Target, a DUF1844 domain-containing protein from an Acidobacteriota bacterium: MDTQDQNGISFASFVLSLATTTAVHFGDIPDPNTGKRGEPDLAAAGHIIELIAMLQEKTRGNLSSPEEKLLDDLLYELRLRFVQAQQGDRRIVEP

Starting binder, a 68-residue minibinder: SRRDALLRLFRLFHIAFQIGQRLMEEAVRRAEAGESDDDIERLLRRAERLMSTIHDVFIEEFERILRQ

Predicted structure:
């Protein structure tokens, strides 16, 4: 289900907004509305990662090359960050 | 409007690039701590890959808006 052209939002922009919200929930970047980093909320971060994964599956075969790479790369990095966060360590996890 | 769409795009991508910047900042910290060149290089490649992917999407979205 595409929301392109009606609201000026594209699939890639939607995915990126989910990824930035996930990063805000990790406490990794400031909340763009307040300008401040909040306390980590790993349940919220994990939930959004699952939403991004569902979007990747539902759009399989319907994405441009940059859109496919975006989903692959974002999910890879967000999942590694989630594992790191579950261990109580904010250091970047390596594969 | 096109102006509004471009402003939203620029604001979103400014924030999105910070995700990759975190990986680069960690690579700097590991270099300062004397960690192996191989570990630092792998982390920098991850950061570059992510930021390059975000950049490619930015260009595609920018051109799409200009065609409208």

The site spans the target's helical stretches around Leu16 and Leu70 and a loop carrying Asp28 and Pro32. The binder meets it with two helices, and every substitution below is in the binder. All structures and binding outcomes here come from computation, not measurement.

Does binding rise, fall or hold with valine in place of Leu12, arginine in place of Glu35 and tyrosine in place of Leu43?

Prediction: It holds steady, and the starting design stays. Valine keeps the target's Ser13 and Leu16 but loses Ser17. The salt bridge to target Arg91 and packing against Ile92 disappear, suggesting that this tail of the target is dispensable.

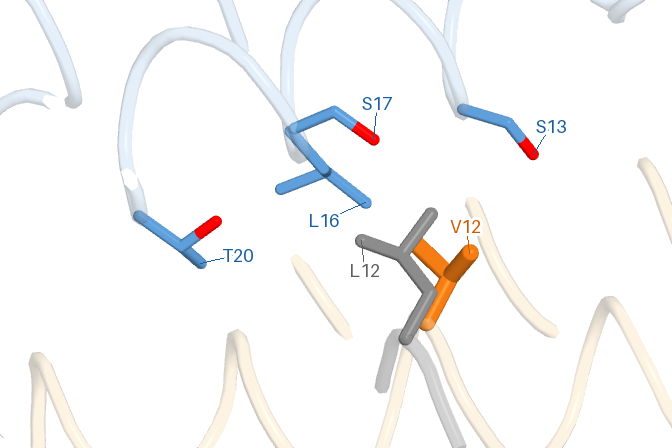
Valine in place of Leu12 near target Ser13, Leu16 and Ser17, with the old side chain gray, the new orange and the target blue. Each close-up shows one of several predicted models, with close polar atoms joined by dashes; the text goes by what most predictions agree on, which may be fewer bonds.

Better, worse or tie: methionine in place of Arg8, tyrosine in place of Phe13, leucine in place of Ala16 and phenylalanine in place of Gln68?

Prediction: Much worse, with no reliable placement on the target. Binder Phe13 and Ala16 originally face target Leu16, so an added hydroxyl or extra bulk may fit that greasy spot poorly.

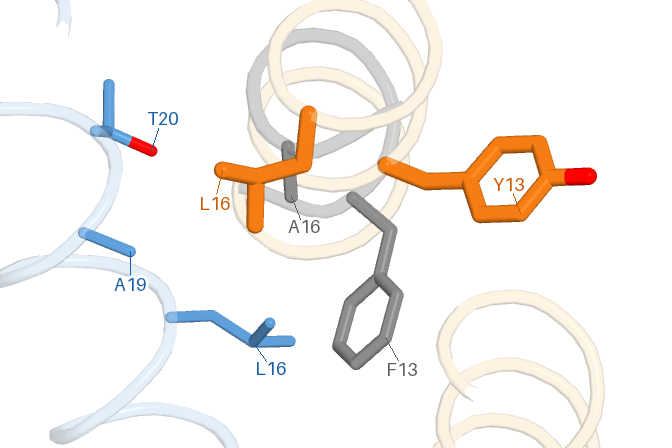
Leucine in place of Ala16 and tyrosine in place of Phe13, beside target Leu16, Ala19 and Thr20.

Is it a worry or a help to have asparagine in place of Arg49, phenylalanine in place of Ile54 and asparagine in place of Glu61?

Prediction: A worry, as binding worsens sharply and the pose becomes uncertain. Neutral asparagine cannot reproduce Arg49's salt bridge to target Asp73, and may be too short for Glu61's hydrogen bond to target Ser10.

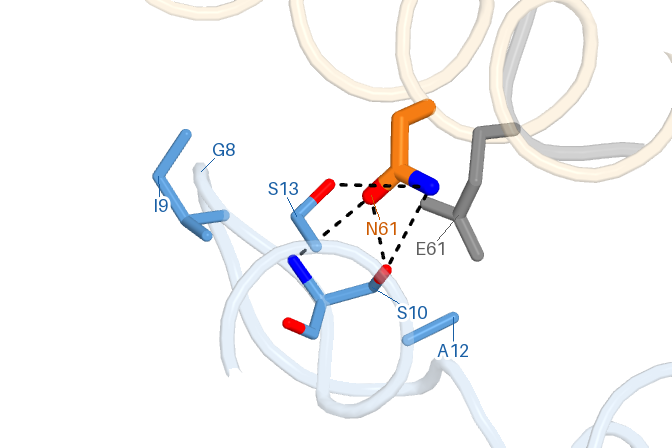
Asparagine in place of Glu61 near target Ser10, Ala12 and Ser13.

Would a mutant with arginine in place of Phe13, methionine in place of Arg22 and serine in place of Asp39 outcompete the best design so far?

Prediction: It would plausibly lose badly, finding no convincing pose. Methionine cannot form Arg22's salt bridge to target Asp28, but a charge where Phe13 meets target Leu16 could equally be responsible.

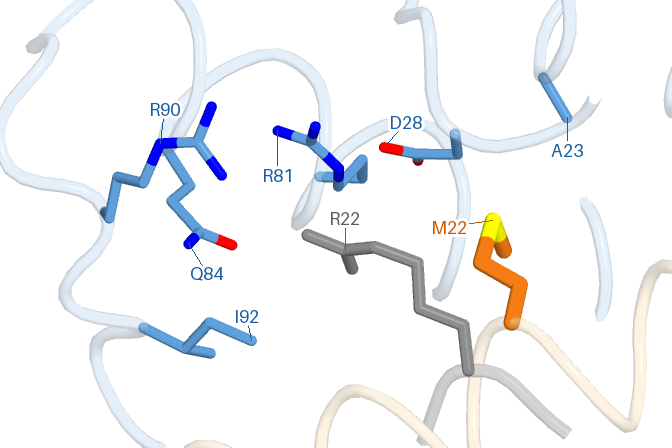
Methionine in place of Arg22 near target Asp28, Arg81 and Ile92.

What is the verdict on isoleucine in place of Leu23, phenylalanine in place of Leu43 and alanine in place of Glu60?

Prediction: Strongly unfavourable, with no dependable pose. The original leucines touch target Ile92 and Glu60 grazes Pro66, contacts too modest to explain the loss.

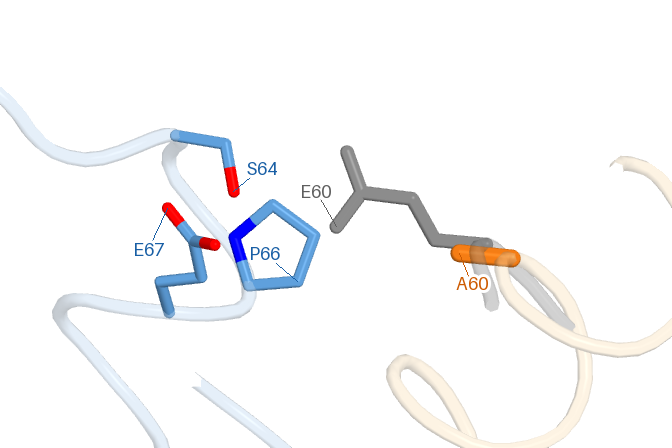
Alanine in place of Glu60, overlaid on the earlier pose near target Ser64, Pro66 and Glu67.

How well does the design bind with leucine in place of Arg8, histidine in place of Leu12, tyrosine in place of Arg22 and lysine in place of Arg30?

Prediction: Probably far less well. Histidine hydrogen-bonds to target Ser13 but leaves Leu16 and Ser17, perhaps a poor trade for hydrophobic packing. Tyrosine retains only packing against target Asp28, and lysine loses Arg30's salt bridge to Glu94.

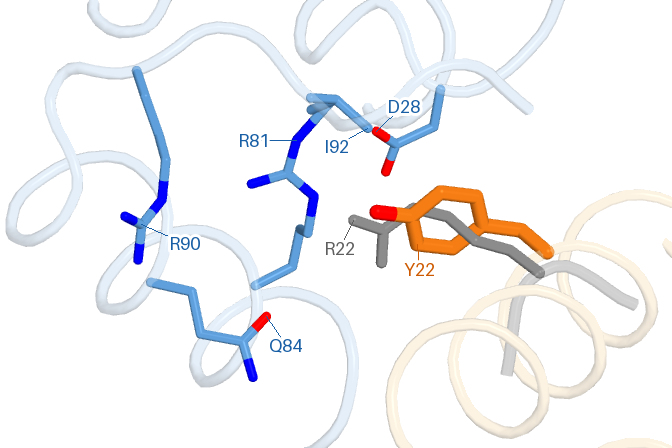
Tyrosine in place of Arg22 near target Asp28, Arg81 and Ile92.

Does binding rise, fall or hold with phenylalanine in place of Leu12, methionine in place of Gln18, lysine in place of Glu26 and methionine in place of Leu50?

Prediction: It falls steeply, and no pose is trustworthy. A ring may crowd Leu12's space against target Ser13, Leu16 and Ser17, though the other substitutions also alter residues at the interface.

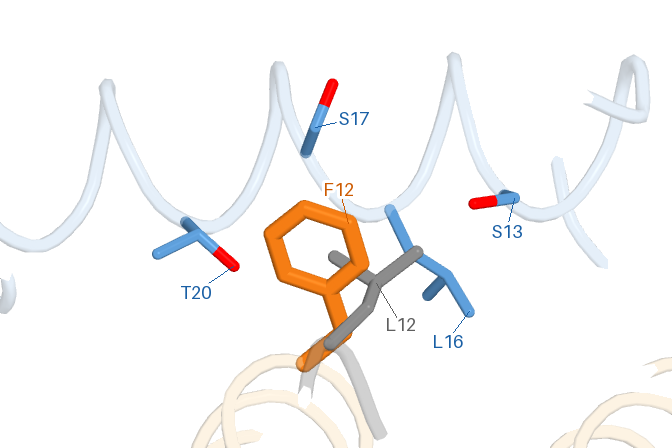
Phenylalanine in place of Leu12 near target Ser13, Leu16 and Ser17.

Better, worse or tie: valine in place of Leu12, arginine in place of Ile15 and phenylalanine in place of Arg22?

Prediction: Better, and all three carry forward. Arginine keeps the packing against target Thr20 and Pro32 and adds a hydrogen bond to Pro30's backbone. Phenylalanine rests against target Asp28, giving up a salt bridge but removing a positive charge near Arg81, which may help. Valine again touches target Ser13 and Leu16. Elsewhere, binder Ala16 settles against target Leu16, and binder Glu25 pairs with target Arg37.

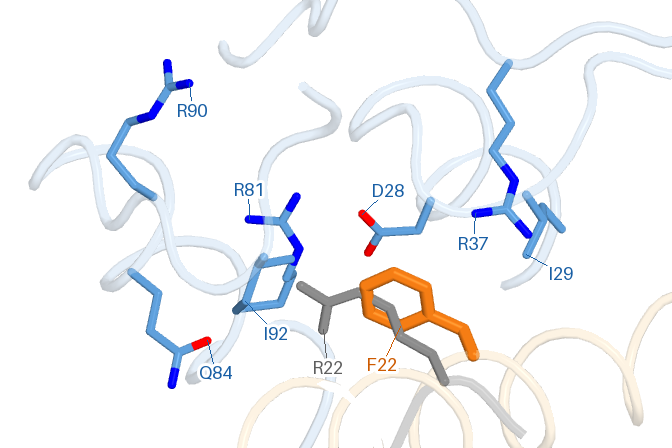
Phenylalanine in place of Arg22 near target Asp28, Arg37 and Arg81.

Is it a worry or a help to have phenylalanine in place of Glu25, lysine in place of Glu35 and alanine in place of Glu61?

Prediction: A worry, with much weaker binding and an unresolved pose. The replacements can supply neither Glu25's salt bridge to target Arg37 nor Glu61's hydrogen bond to target Ser10, and either loss could matter.

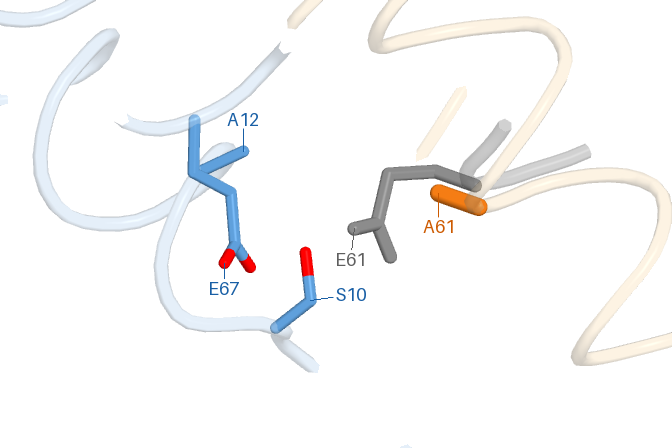
Alanine in place of Glu61 near target Ser10, Ala12 and Glu67.

Would a mutant with alanine in place of Gly20, glycine in place of Thr53 and leucine in place of Ile54 outcompete the best design so far?

Prediction: Plausibly yes, and it becomes the design to beat. Leucine sits against target Leu16 and Leu70, which isoleucine only brushes. Glycine gives up threonine's packing and its hydrogen bond to target Asp73, but may let the second helix settle closer, since binder Asp56 and Glu60 now reach target Pro66. Alanine makes no lasting contact, though it generally favours helices.

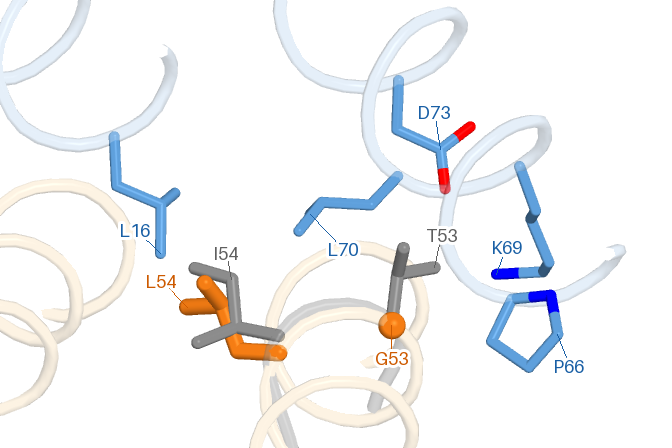
Glycine in place of Thr53 and leucine in place of Ile54, near target Leu16, Leu70 and Asp73.

What is the verdict on tyrosine in place of Gln18, arginine in place of Phe22, lysine in place of Arg49 and phenylalanine in place of Leu50?

Prediction: Strongly unfavourable. Tyrosine adds contact with target Asp28, phenylalanine adds Leu70, and lysine keeps the salt bridge to Asp73. However, the pose shifts, placing Arg22 near the target's like-charged Arg91 and pulling binder Ile19 off target Ala19, Thr20 and Ala23. That lost packing may outweigh the gains.

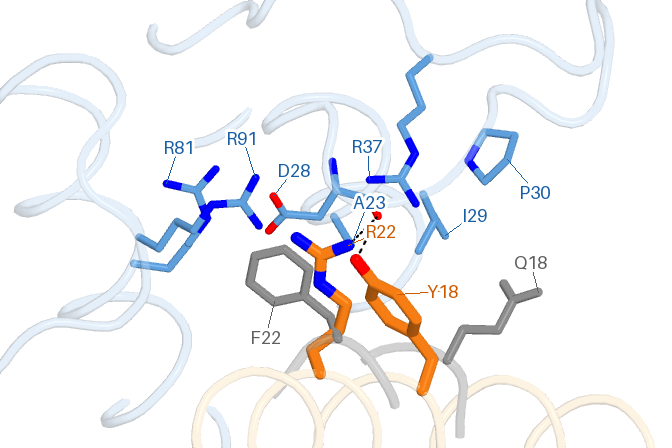
Arginine in place of Phe22 and tyrosine in place of Gln18, near target Asp28, Ile29 and Arg91.

How well does the design bind with arginine in place of Glu25, proline in place of Leu54 and phenylalanine in place of Arg64?

Prediction: Probably far less well, with no settled pose. Proline could disrupt the helix where Leu54 meets target Leu16 and Leu70, while arginine could repel Glu25's partner, target Arg37.

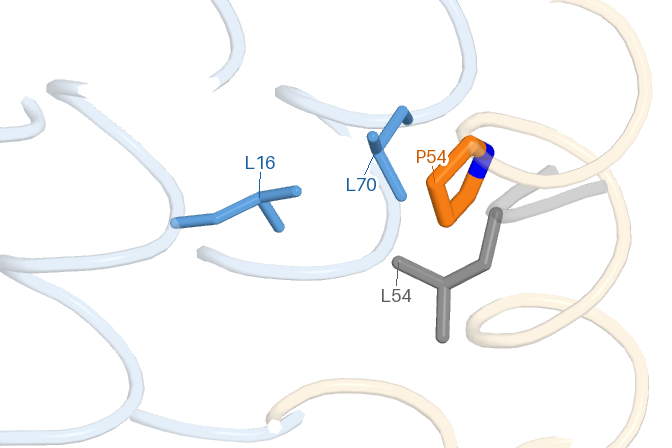
Proline in place of Leu54, overlaid on the earlier pose beside target Leu16 and Leu70.

Does binding rise, fall or hold with glutamine in place of Arg15, alanine in place of Arg29, lysine in place of Arg30 and methionine in place of Glu60?

Prediction: It holds steady, so these are not kept. Glutamine preserves packing against target Thr20 and Pro32 and hydrogen-bonds to Thr20, suggesting that position 15 needs no charge. Methionine loses the hydrogen bond to target Ser64 but also removes a negative charge near Glu67.

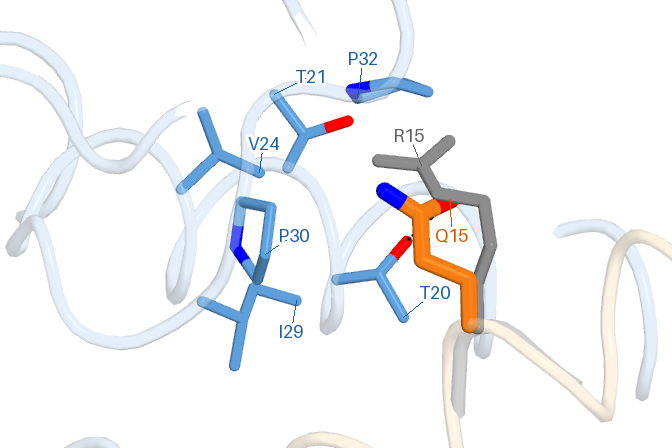
Glutamine in place of Arg15 near target Thr20, Pro30 and Pro32.

Better, worse or tie: tyrosine in place of Arg15, lysine in place of Arg49, valine in place of Leu50 and lysine in place of Glu60?

Prediction: Much worse, without a credible pose. A rigid ring may not fit where Arg15 lies against target Thr20 and Pro32, and valine may fall short of Leu50's partner, target Leu74.

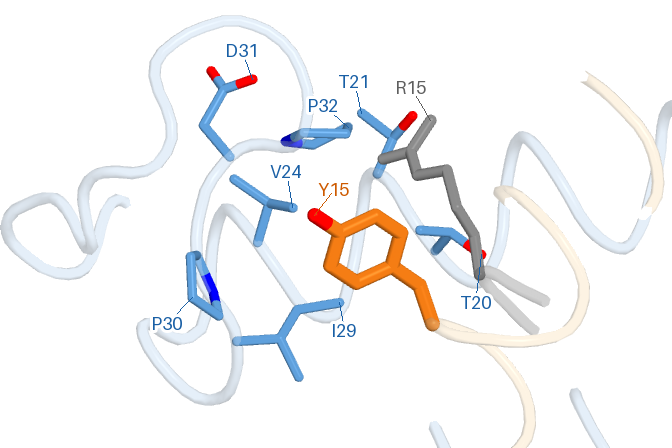
Tyrosine in place of Arg15 near target Thr20, Pro30 and Pro32.

Is it a worry or a help to have tyrosine in place of Arg15, phenylalanine in place of Leu23 and serine in place of Val57?

Prediction: A worry, as binding drops sharply and placement is unreliable. Tyrosine is again suspect, but small, polar serine is also an unlikely match for Val57's packing against target Pro66, Glu67 and Leu70.

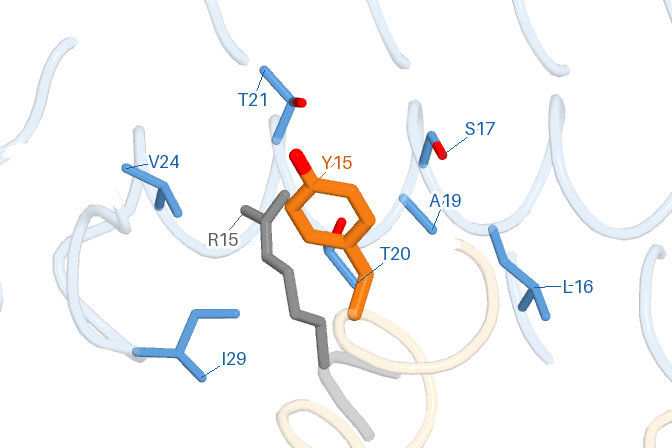
Tyrosine in place of Arg15, overlaid on the earlier pose near target Thr20, Val24 and Ile29.

Would a mutant with aspartate in place of Glu25, alanine in place of Arg30, alanine in place of Arg46 and leucine in place of Arg49 outcompete the best design so far?

Prediction: It would plausibly lose badly, with no firm pose. Removing Arg46 and Arg49 rules out their salt bridges to target Glu77 and Asp73, and the shorter aspartate may miss target Arg37.

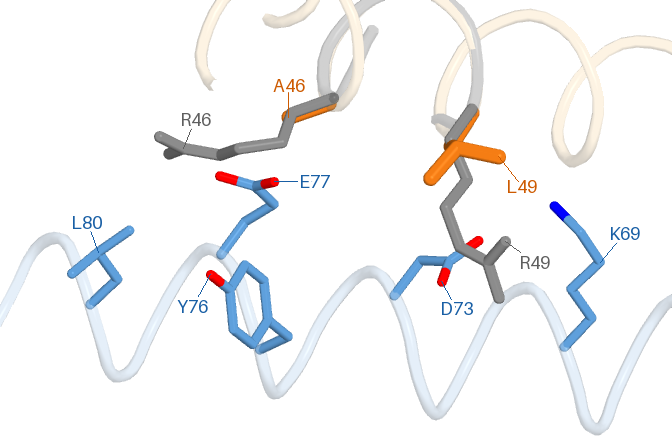
Leucine in place of Arg49 and alanine in place of Arg46, overlaid on the earlier pose near target Asp73 and Glu77.

What is the verdict on glutamate in place of Asp4, glutamine in place of Ala5, alanine in place of Arg11 and glutamine in place of Glu26?

Prediction: Favourable, with improved binding, and all four are kept. The contacts do not explain why: none of the old residues holds the target steadily, Gln5 merely grazes target Asp5, and binder Glu60 stops packing against target Pro66.

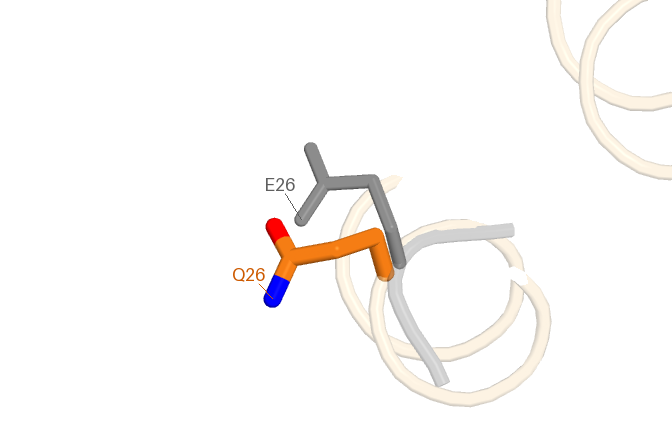
Glutamine in place of Glu26, with no target residue near enough to draw.

This last mutant is the best overall, predicted to bind far better than the starting design and with a confidently modelled interface: SRREQLLRLFAVFHRAFQIAQFLMEQAVRRAEAGESDDDIERLLRRAERLMSGLHDVFIEEFERILRQ

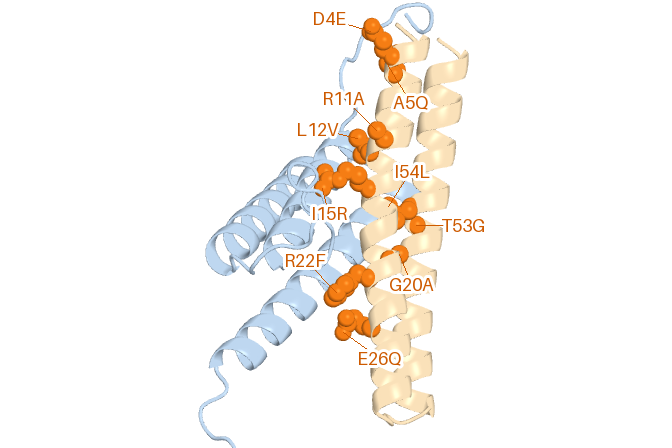
The final complex, with the target pale blue, the binder pale orange and side chains that differ from the start as orange spheres.

The predictions favour a compact hydrophobic centre, although substitutions always come in groups, so individual roles are inferred. Binder Val12, Phe13, Ala16 and Leu54 surround target Leu16. Binder Ile19 covers target Ala19, Thr20 and Ala23, while binder Leu50, Leu54 and Val57 follow target Leu74, Leu70 and Pro66. Glycine at binder position 53 may make room for that fit.

Around this centre, they favour a flexible arginine or glutamine at binder position 15, against target Thr20 and Pro32, and phenylalanine at 22, against target Asp28. They also favour keeping binder Glu25 opposite target Arg37, binder Arg46 and Arg49 opposite target Glu77 and Asp73, and binder Glu61 at target Ser10. Mutants that put rings at binder positions 12, 15, 50 or 54, add polarity at 13 or 57, place proline at 54 or strip those charged partners all fare much worse in the models.